The target is a small CPxCG-related zinc finger protein from Desulfobulbales, possibly a single domain of it, and the binder is an antibody Fv. All structures and binding effects described here are predictions, not measurements.

Target sequence: MKQMKCPDCGAQSFYVKDPDDRFTISEFSLEGGALEYTGEEPEDERIEVLDESEIFCDRCAWHDRLRAIKPTK

Starting design: VH: QVQLQQPGTELVKPGASVKLSCKASGYDFTLFAMHWVKQRPGQGLEWIGHISPYNGNTNYNEKFKRMATLTVDKSSSTAYMQLSSLTSEDSAVYYCARGGGGPFGGLEYWGQGTSVTVSS VL: EIQMTQTTSSLSASLGDRVTISCRASQDVDYFLNWYQQKPDGTVKLLIYYASNLQSGVPSRFSGSGSGTDYSLTISNLEQEDIATYFCQQGYSMPLTFGGGTKLEIK

Folding the sequences together gives this model.
């Protein structure tokens, strides 16, 4: 089964950026096969992660839409 | 403390190969990509590529793809770069550098560099 | 691939000066811009990451700024130990690329 991981380094930790504030992020993991927020921000401050969201690898320079690493079909 | 240990010098003949080592200590070797950077005398820095010690995944600068091979040995926490078919243009200092451990990270820790001299 | 340009290759300044080193990217790098110091002995250290974040252990007289394609490193109150070559580097896309470096000398 495909695991959702960074294609360049294999990490399963990612973040999304607030489009209005370059330092506001929400970190999340895909390790369990489902998205789980891993940062300390309150639930109402979490940035929504959608298939079209640009996500960034925690460990390297890889970034793309979430859909790029999701299993298809 | 994080340390990346590299041999100081390597002397090689044209056309030969060399395998450079980078021994890591002070952190979990499998959690961070290892990068390699070239610097010719009096010149700037060139990124060669990186390797994930967790799964062996590599990413190379296309310029170096035909002559550089990155590997790791998890049991000794050592990253390796093999350089093949060396010419005088390959005489340079080669650094290993560890990538960041979280968002926005740069190349946070650098080895002292190995000076490779290609000479007949 | 993103080209990084440091148009000033060498810079002379006096102790106590404030100096600014410029770096330009060929396209927007979204603040993924890092600064490194290389001492004359070859030792390399990360100074600034993500355009303006000071790396742990780096003196506060170092600061970074900029956005888009244009970034700067500022050294306030220049000290003797700041004699070095300074490189910018984009971390937005692979291959990672560096500027050509700016050598700082004390006159």
């Amino acid at each position: 089964m495909k695991q959702m991981k960074c294609p360049d380094c294999g990490a399963q930790s990612f973040y999304v950026k607030d489009p209005d504030d370059r330092f506001t992020i929400s970190e999340f993991s895909l390790e369990g096969g489902a998205l789980e927020y891993t940062g300390e921000e309150p639930e109402d401050e979490r940035i929504e992660v959608l298939d079209e969201s640009e996500i960034f690898c925690d460990r390297c320079a890889w970034h793309d839409r979430l859909r790029a690493i999701k299993p298809t079909k | 403390q994080v340390q990346l240990q590299q041999p100081g010098t390597e002397l090689v003949k044209p056309g030969a190969s060399v395998k450079l080592s980078c021994k890591a200590s002070g952190y979990d070797f499998t959690l961070f990509a290892m990068h390699w950077v070239k610097q010719r005398p009096g010149q700037g820095l060139e990124w060669i590529g990186h390797i994930s010690p967790y799964n062996g995944n590599t990413n190379y600068n296309e310029k170096f793809k035909r002559m550089a091979t990155l590997t790791v040995d998890k049991s000794s926490s050592t990253a390796y770069m093999q350089l093949s078919s060396l010419t005088s243009e390959d005489s340079a200092v080669y650094y290993c550098a560890r990538g960041g451990g979280g968002p926005f990270g740069g190349l946070e820790y650098w080895g002292q560099g190995t000076s490779v001299t290609v000479s007949s | 691939e993103i080209q990084m340009t440091q148009t000033t290759s060498s810079l002379s300044a006096s102790l106590g000066d404030r100096v600014t080193i410029s770096c330009r990217a060929s396209q927007d790098v979204d603040y993924f811009l890092n600064w490194y110091q290389q001492k004359p002995d070859g030792t390399v250290k990360l100074l600034i990451y993500y355009a303006s974040n000071l790396q742990s252990g780096v003196p506060s007289r170092f600061s970074g700024s900029g956005s888009g394609t244009d970034y700067s490193l500022t050294i306030s109150n220049l000290e003797q130990e700041d004699i070095a070559t300074y490189f910018c580097q984009q971390g937005y896309s692979m291959p990672l690329t560096f500027g050509g470096g700016t050598k700082l000398e004390i006159k």

Residues are numbered sequentially along each chain, and binder residues are marked VH or VL. In CDR-H3, VH Pro103 and Phe104 rest on the target's strand residues Tyr15 and Ile25, while the VH Gly101 backbone hydrogen-bonds to Arg59. VL Asp30, Tyr31 and Tyr50 engage the target's Lys17, Arg22 and Phe23 between them, and VL Phe32 covers Phe56. CDR-L3 reaches His63 and the loops bearing Asp8 and Ala61. Each candidate is compared with the template, the best design so far.

The first candidate is VL Y92I + M94D. VL Tyr92 lies against the target's His63 and hydrogen-bonds to it through the backbone; VL Met94 contacts Asp8, Cys60 and Ala61. As a result of these edits, predicted affinity falls sharply. No reliable pose emerges. Losing the ring may hurt, as may placing a carboxylate near Asp8.

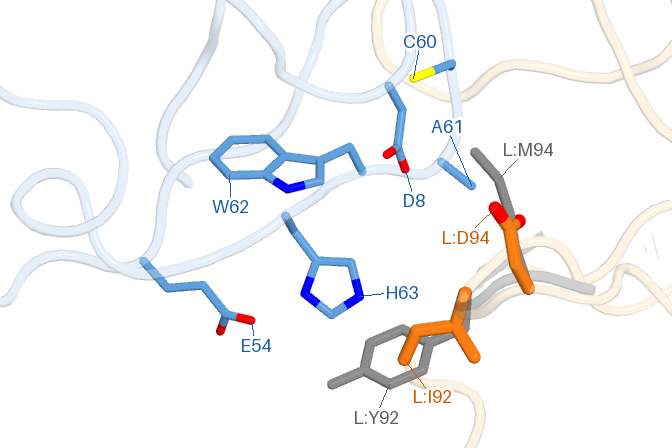
VL Y92I + M94D laid onto the template's pose near Asp8, Ala61 and His63, with old side chains gray, new ones orange and target residues blue. Dashes in these pictures mark polar contacts in a single prediction; a bond that most other predictions lack is treated as absent in the text.

VL Y31N + M94D pairs the same aspartate with replacement of VL Tyr31, which leans on the target's Arg22. The variant greatly reduces predicted binding, and its placement is uncertain. Suspicion falls on the shared M94D, although that edit is never tested alone.

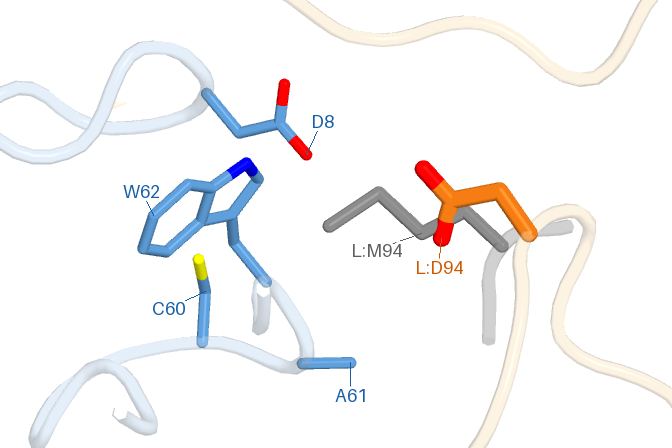
VL M94D laid onto the template's pose near Asp8, Cys60 and Ala61.

VH L31D changes a CDR-H1 leucine that grazes the target's Arg59. Against the template, the variant is at a large disadvantage in predicted binding. The complex cannot be modelled with confidence, so a nearby arginine seems insufficient reason to add an acid.

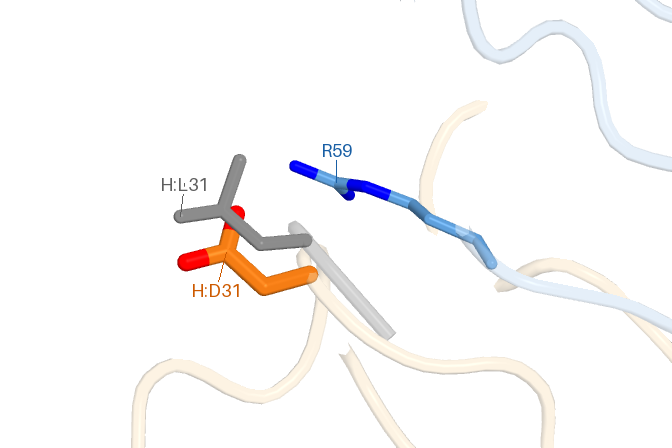
VH L31D beside the target's Arg59.

VH G102F + P103R alters CDR-H3, where Gly102 skims the target's Asp58 and Arg59, and Pro103 sits against Tyr15, Ile25, Glu27 and Asp58. The predicted verdict is a severely impaired binder. It has no dependable pose, perhaps because two bulky side chains crowd a closely fitted loop.

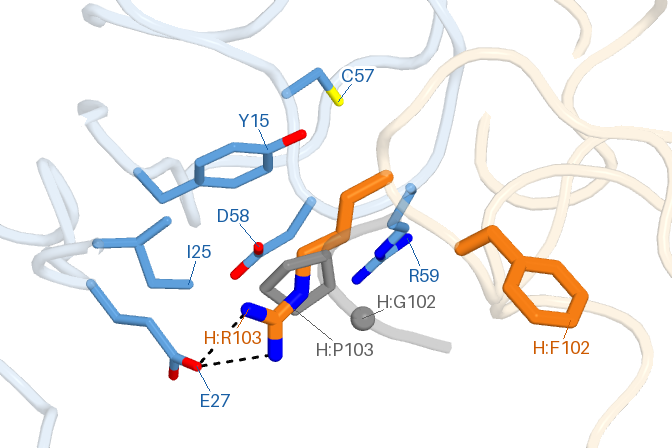
VH G102F + P103R among Tyr15, Ile25, Glu27, Asp58 and Arg59.

VH G100P replaces another CDR-H3 glycine in slight contact with the target's Asp58 and Arg59. As a result, predicted affinity rises greatly, and this candidate becomes the template. The proline touches the same residues just as lightly. Because its ring restricts the backbone, it probably helps by holding the loop in a binding shape.

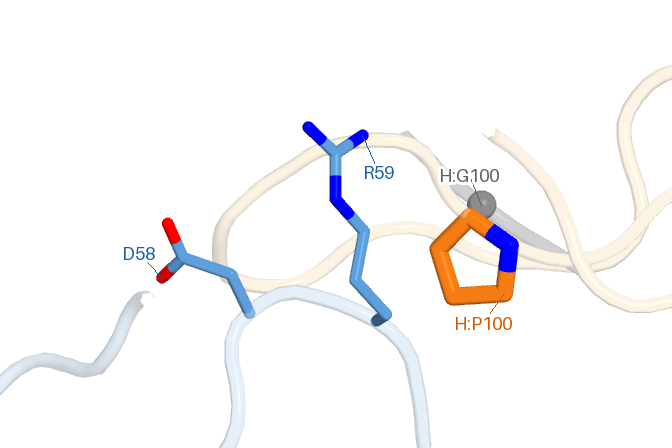
VH G100P beside Asp58 and Arg59.

In VL Y31H + S93N, the outgoing tyrosine rests on the target's Arg22 and Phe23, and the serine brushes Ala61. The pair reduces predicted binding. VL His31 keeps contact with Arg22 and hydrogen-bonds to it but loses Phe23, while VL Asn93 bonds to His63. The lost aromatic contact may outweigh both new bonds.

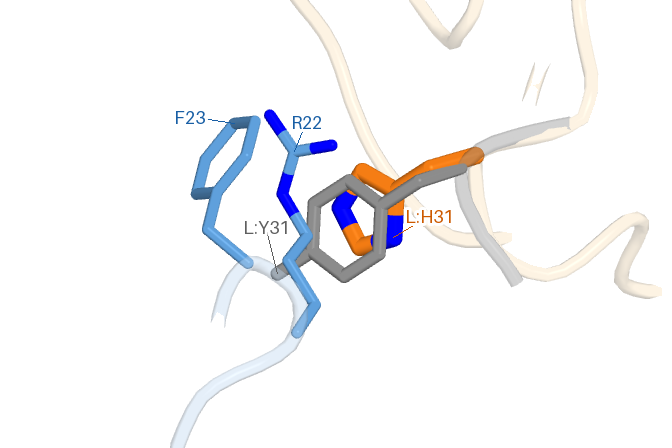
VL Y31H beside Arg22 and Phe23.

VL D30Y + M94Y removes Asp30's salt bridges to the target's Lys17 and Arg22 and its backbone bond to Lys17, along with Met94's contacts at Asp8, Cys60 and Ala61. In predicted binding, the advantage goes to the template. VL Tyr30 hardly reaches Lys17; VL Tyr94 lies on Ala61 and Trp62 and bonds to the Ala61 backbone. Lost charge pairing is a plausible cost.

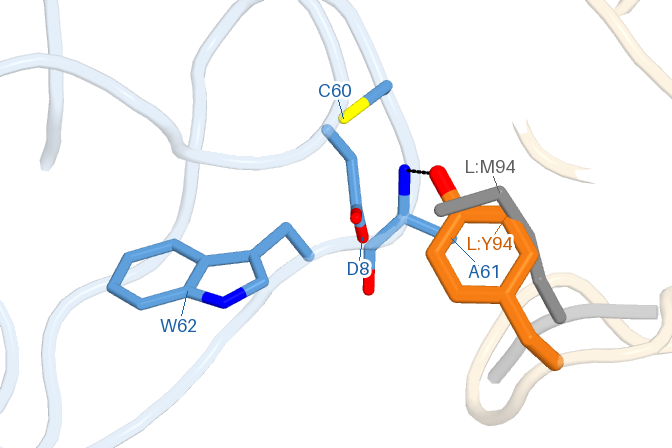
VL M94Y near Asp8, Cys60, Ala61 and Trp62.

VH F104V + VL F32W shrinks the ring resting on the target's Tyr15 and Ile25 and enlarges the one on Phe56. The modelled verdict is a much weaker binder. With no trustworthy pose, a gap at one site and crowding at the other both remain possible.

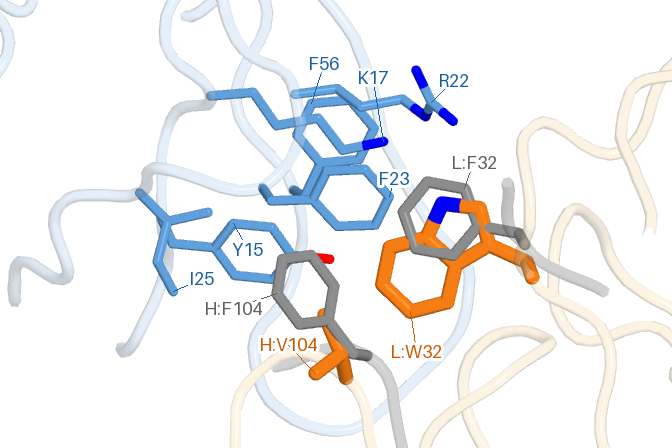
VH F104V + VL F32W among Tyr15, Ile25 and Phe56.

VH P100G + VL V29I restores the glycine near the target's Asp58 and Arg59 and changes a valine with no lasting target contact. Predicted affinity drops steeply. Neither position changes its contacts, but VH Pro103 loses Asp58. This fits the idea that VH Pro100 organizes the loop, though V29I may contribute.

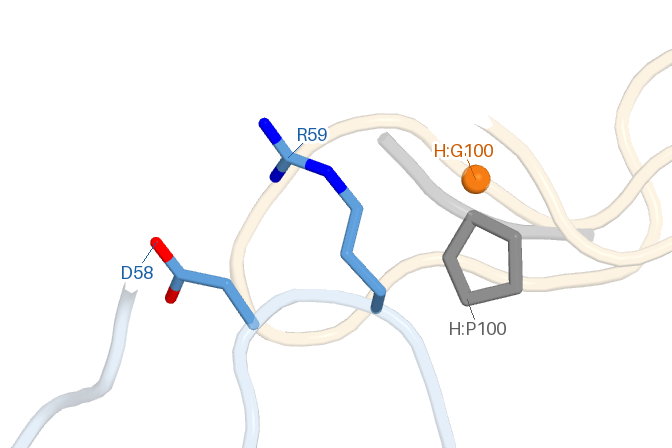
VH P100G beside Asp58 and Arg59.

VH P103Y + VL Y92M replaces the proline nestled against the target's Tyr15, Ile25, Glu27 and Asp58, and the tyrosine on His63. The variant greatly reduces predicted binding and finds no convincing pose. Added bulk at VH 103 and the missing ring at VL 92 are both candidates for the cause.

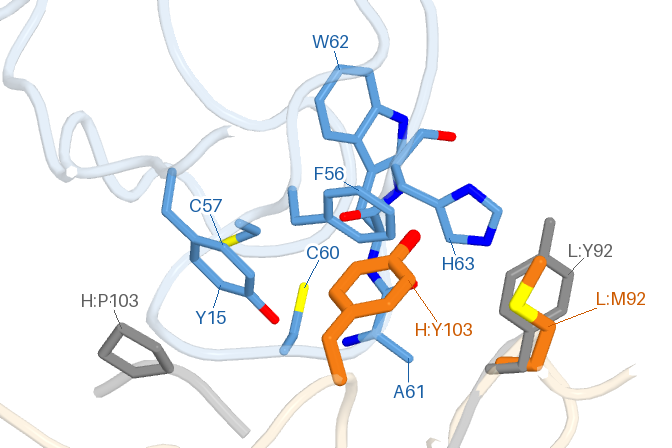
VH P103Y + VL Y92M laid onto the template's pose near Tyr15, Phe56 and His63.

VH P103S + VL S93N edits that same proline and the serine bordering the target's Ala61. In predicted binding, variant and template roughly tie, so the template stays. VH Ser103 keeps Tyr15 and hydrogen-bonds to Glu27, but gives up Ile25 and Asp58; VL Asn93 bonds to His63. Elsewhere, VL Asp30 nears the like-charged Glu54 and VH Asn57 loses Cys9. A small residue seems tolerable at VH 103, though Asn93 could mask a cost.

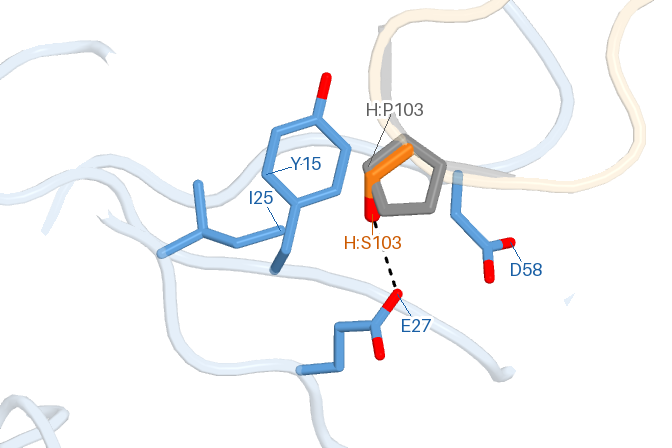
VH P103S among Tyr15, Ile25, Glu27 and Asp58.

VL Y92L changes only the tyrosine on the target's His63. The predicted verdict is a badly impaired binder. Leucine retains both the side-chain contact and the backbone bond, though VH Asn57 loses Cys9. These contacts hardly explain so large a drop; the flat aromatic ring may fit in a way aliphatic side chains cannot.

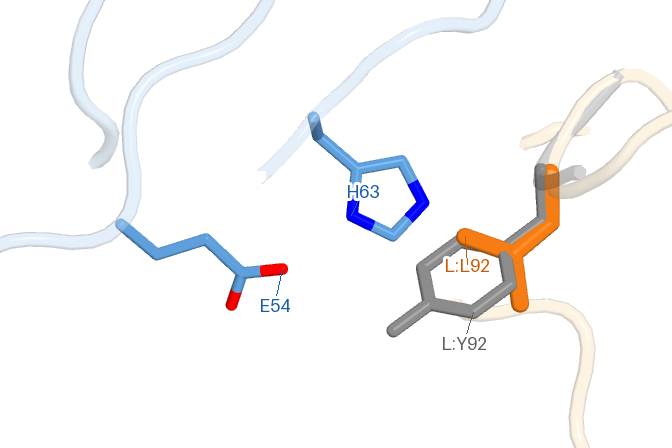
VL Y92L near Glu54 and His63.

VH Y54Q + VL S93N combines replacement of a CDR-H2 tyrosine that has no stable target contact with the serine edit near Ala61. Predicted affinity increases, and both edits enter the template. VH Gln54 also stays off the target, while VL Asn93 hydrogen-bonds to His63. VH Asn57 loses Cys9, and VL Met94 loses Ala61. The new bond may help, but it also appeared in candidates that did not improve, so neither edit can claim the gain.

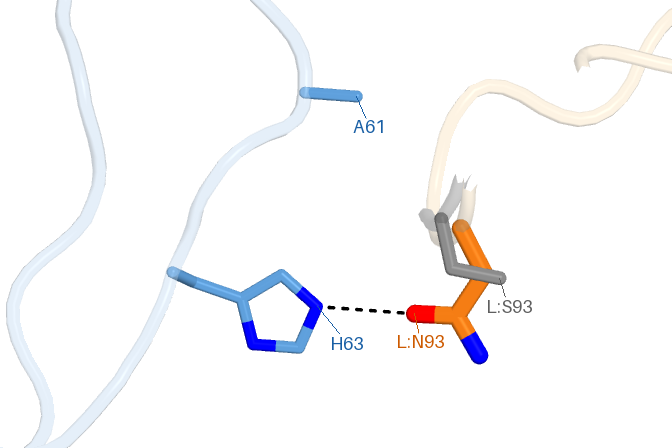
VL S93N near Ala61 and His63.

VH N55R + N57S replaces two CDR-H2 asparagines, the first lightly touching the target's Cys9 and Gly10, the second Pro7 and Asp8. This strongly reduces predicted binding. VH Ser57 contacts Cys9 and VL Met94 regains Ala61, but VH Arg55 comes close to the target's Lys5, suggesting charge repulsion.

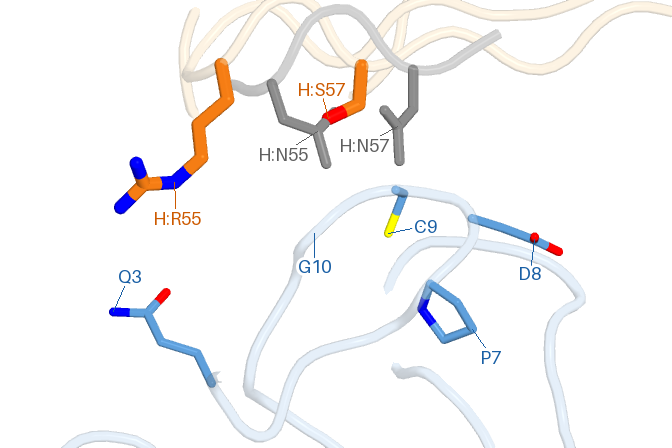
VH N55R + N57S near Pro7, Asp8, Cys9 and Gly10.

VH G101E + VL Y50N changes a glycine at the edge of the target's Asp58 and Arg59, and a tyrosine that lies against Lys17 and Phe23 while hydrogen-bonding to Lys17 and the Arg22 backbone. The template has a large advantage in predicted binding. The variant's pose is unresolved. Glutamate may be repelled by Asp58, and asparagine is probably too short to do the tyrosine's work.

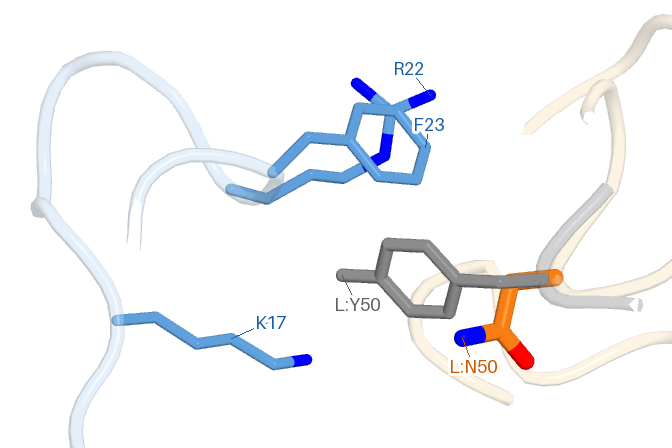
VL Y50N near Lys17, Arg22 and Phe23.

VH A33I + VL N53K enlarges a CDR-H1 alanine with no persistent target contact and a CDR-L2 asparagine that just reaches the target's Phe23. The predicted verdict is an improved binder, which becomes the template. VH Ile33 fits against Cys9 and Arg59, and VL Lys53 lies on Phe23. VH Asn57 recovers Cys9, and VL Met94 recovers Ala61. The longer side chains probably fill unused space, though their shares cannot be separated.

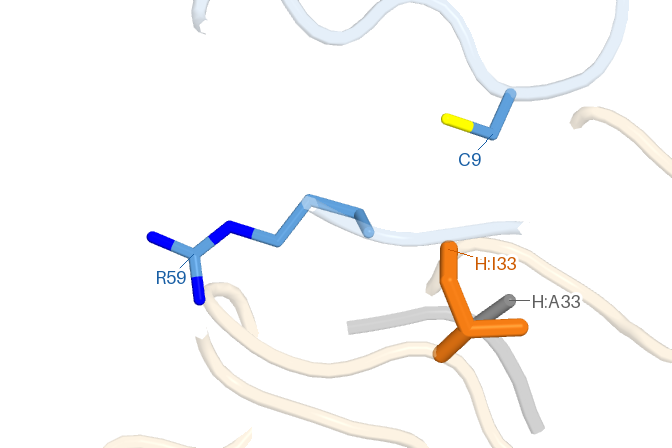
VH A33I beside Cys9 and Arg59.

VL D30W + F32H replaces the aspartate paired with the target's Lys17 and Arg22, which also sits near Glu54, and the phenylalanine against Lys17 and Phe56. Predicted affinity decreases sharply. VL Trp30 keeps only the backbone bond to Lys17, while VL His32 retains both contacts and adds a bond to Lys17. VH Asn59 gains Asp8, and VH Asn57 loses Cys9. As with D30Y, the missing salt bridges are a likely cost.

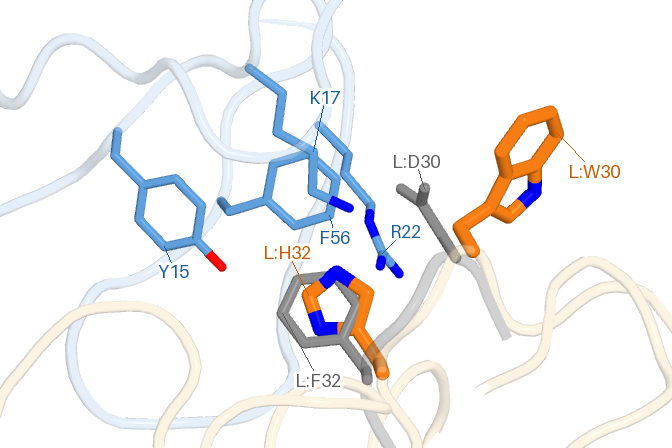
VL D30W + F32H near Lys17, Arg22 and Phe56.

The best design overall carries VH A33I + Y54Q + G100P and VL N53K + S93N. It is predicted to bind far better than the start, with a confidently modelled interface.

Final design: VH: QVQLQQPGTELVKPGASVKLSCKASGYDFTLFIMHWVKQRPGQGLEWIGHISPQNGNTNYNEKFKRMATLTVDKSSSTAYMQLSSLTSEDSAVYYCARGPGGPFGGLEYWGQGTSVTVSS VL: EIQMTQTTSSLSASLGDRVTISCRASQDVDYFLNWYQQKPDGTVKLLIYYASKLQSGVPSRFSGSGSGTDYSLTISNLEQEDIATYFCQQGYNMPLTFGGGTKLEIK

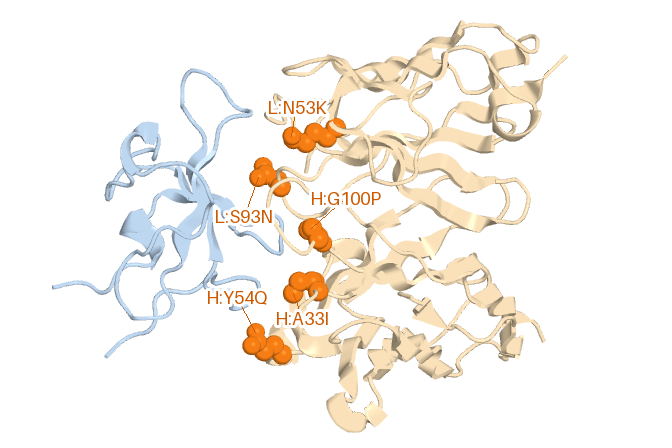
The final complex, with the target pale blue, the binder pale orange and side chains that differ from the start as orange spheres.

The predictions favor a compact, constrained CDR-H3 against this target: proline at VH 100, glycines at 101 and 102, a small residue at 103, and phenylalanine at 104 over Tyr15 and Ile25. They favor an acid at VL 30 for Lys17 and Arg22, tyrosines at VL 31 and 50 around Arg22 and Phe23, phenylalanine at VL 32 on Phe56, and tyrosine at VL 92 on His63. At the margins, isoleucine at VH 33, lysine at VL 53 and asparagine at VL 93 add contacts, and methionine at VL 94 suits Asp8 and Ala61.

They argue against bulk within CDR-H3, acids at VH 31 or VL 94, arginine at VH 55, and trading the contacting aromatic rings for smaller side chains. Only the effects of VH G100P, VH L31D and VL Y92L are seen in isolation; the other preferences are inferred from paired edits and modelled contacts.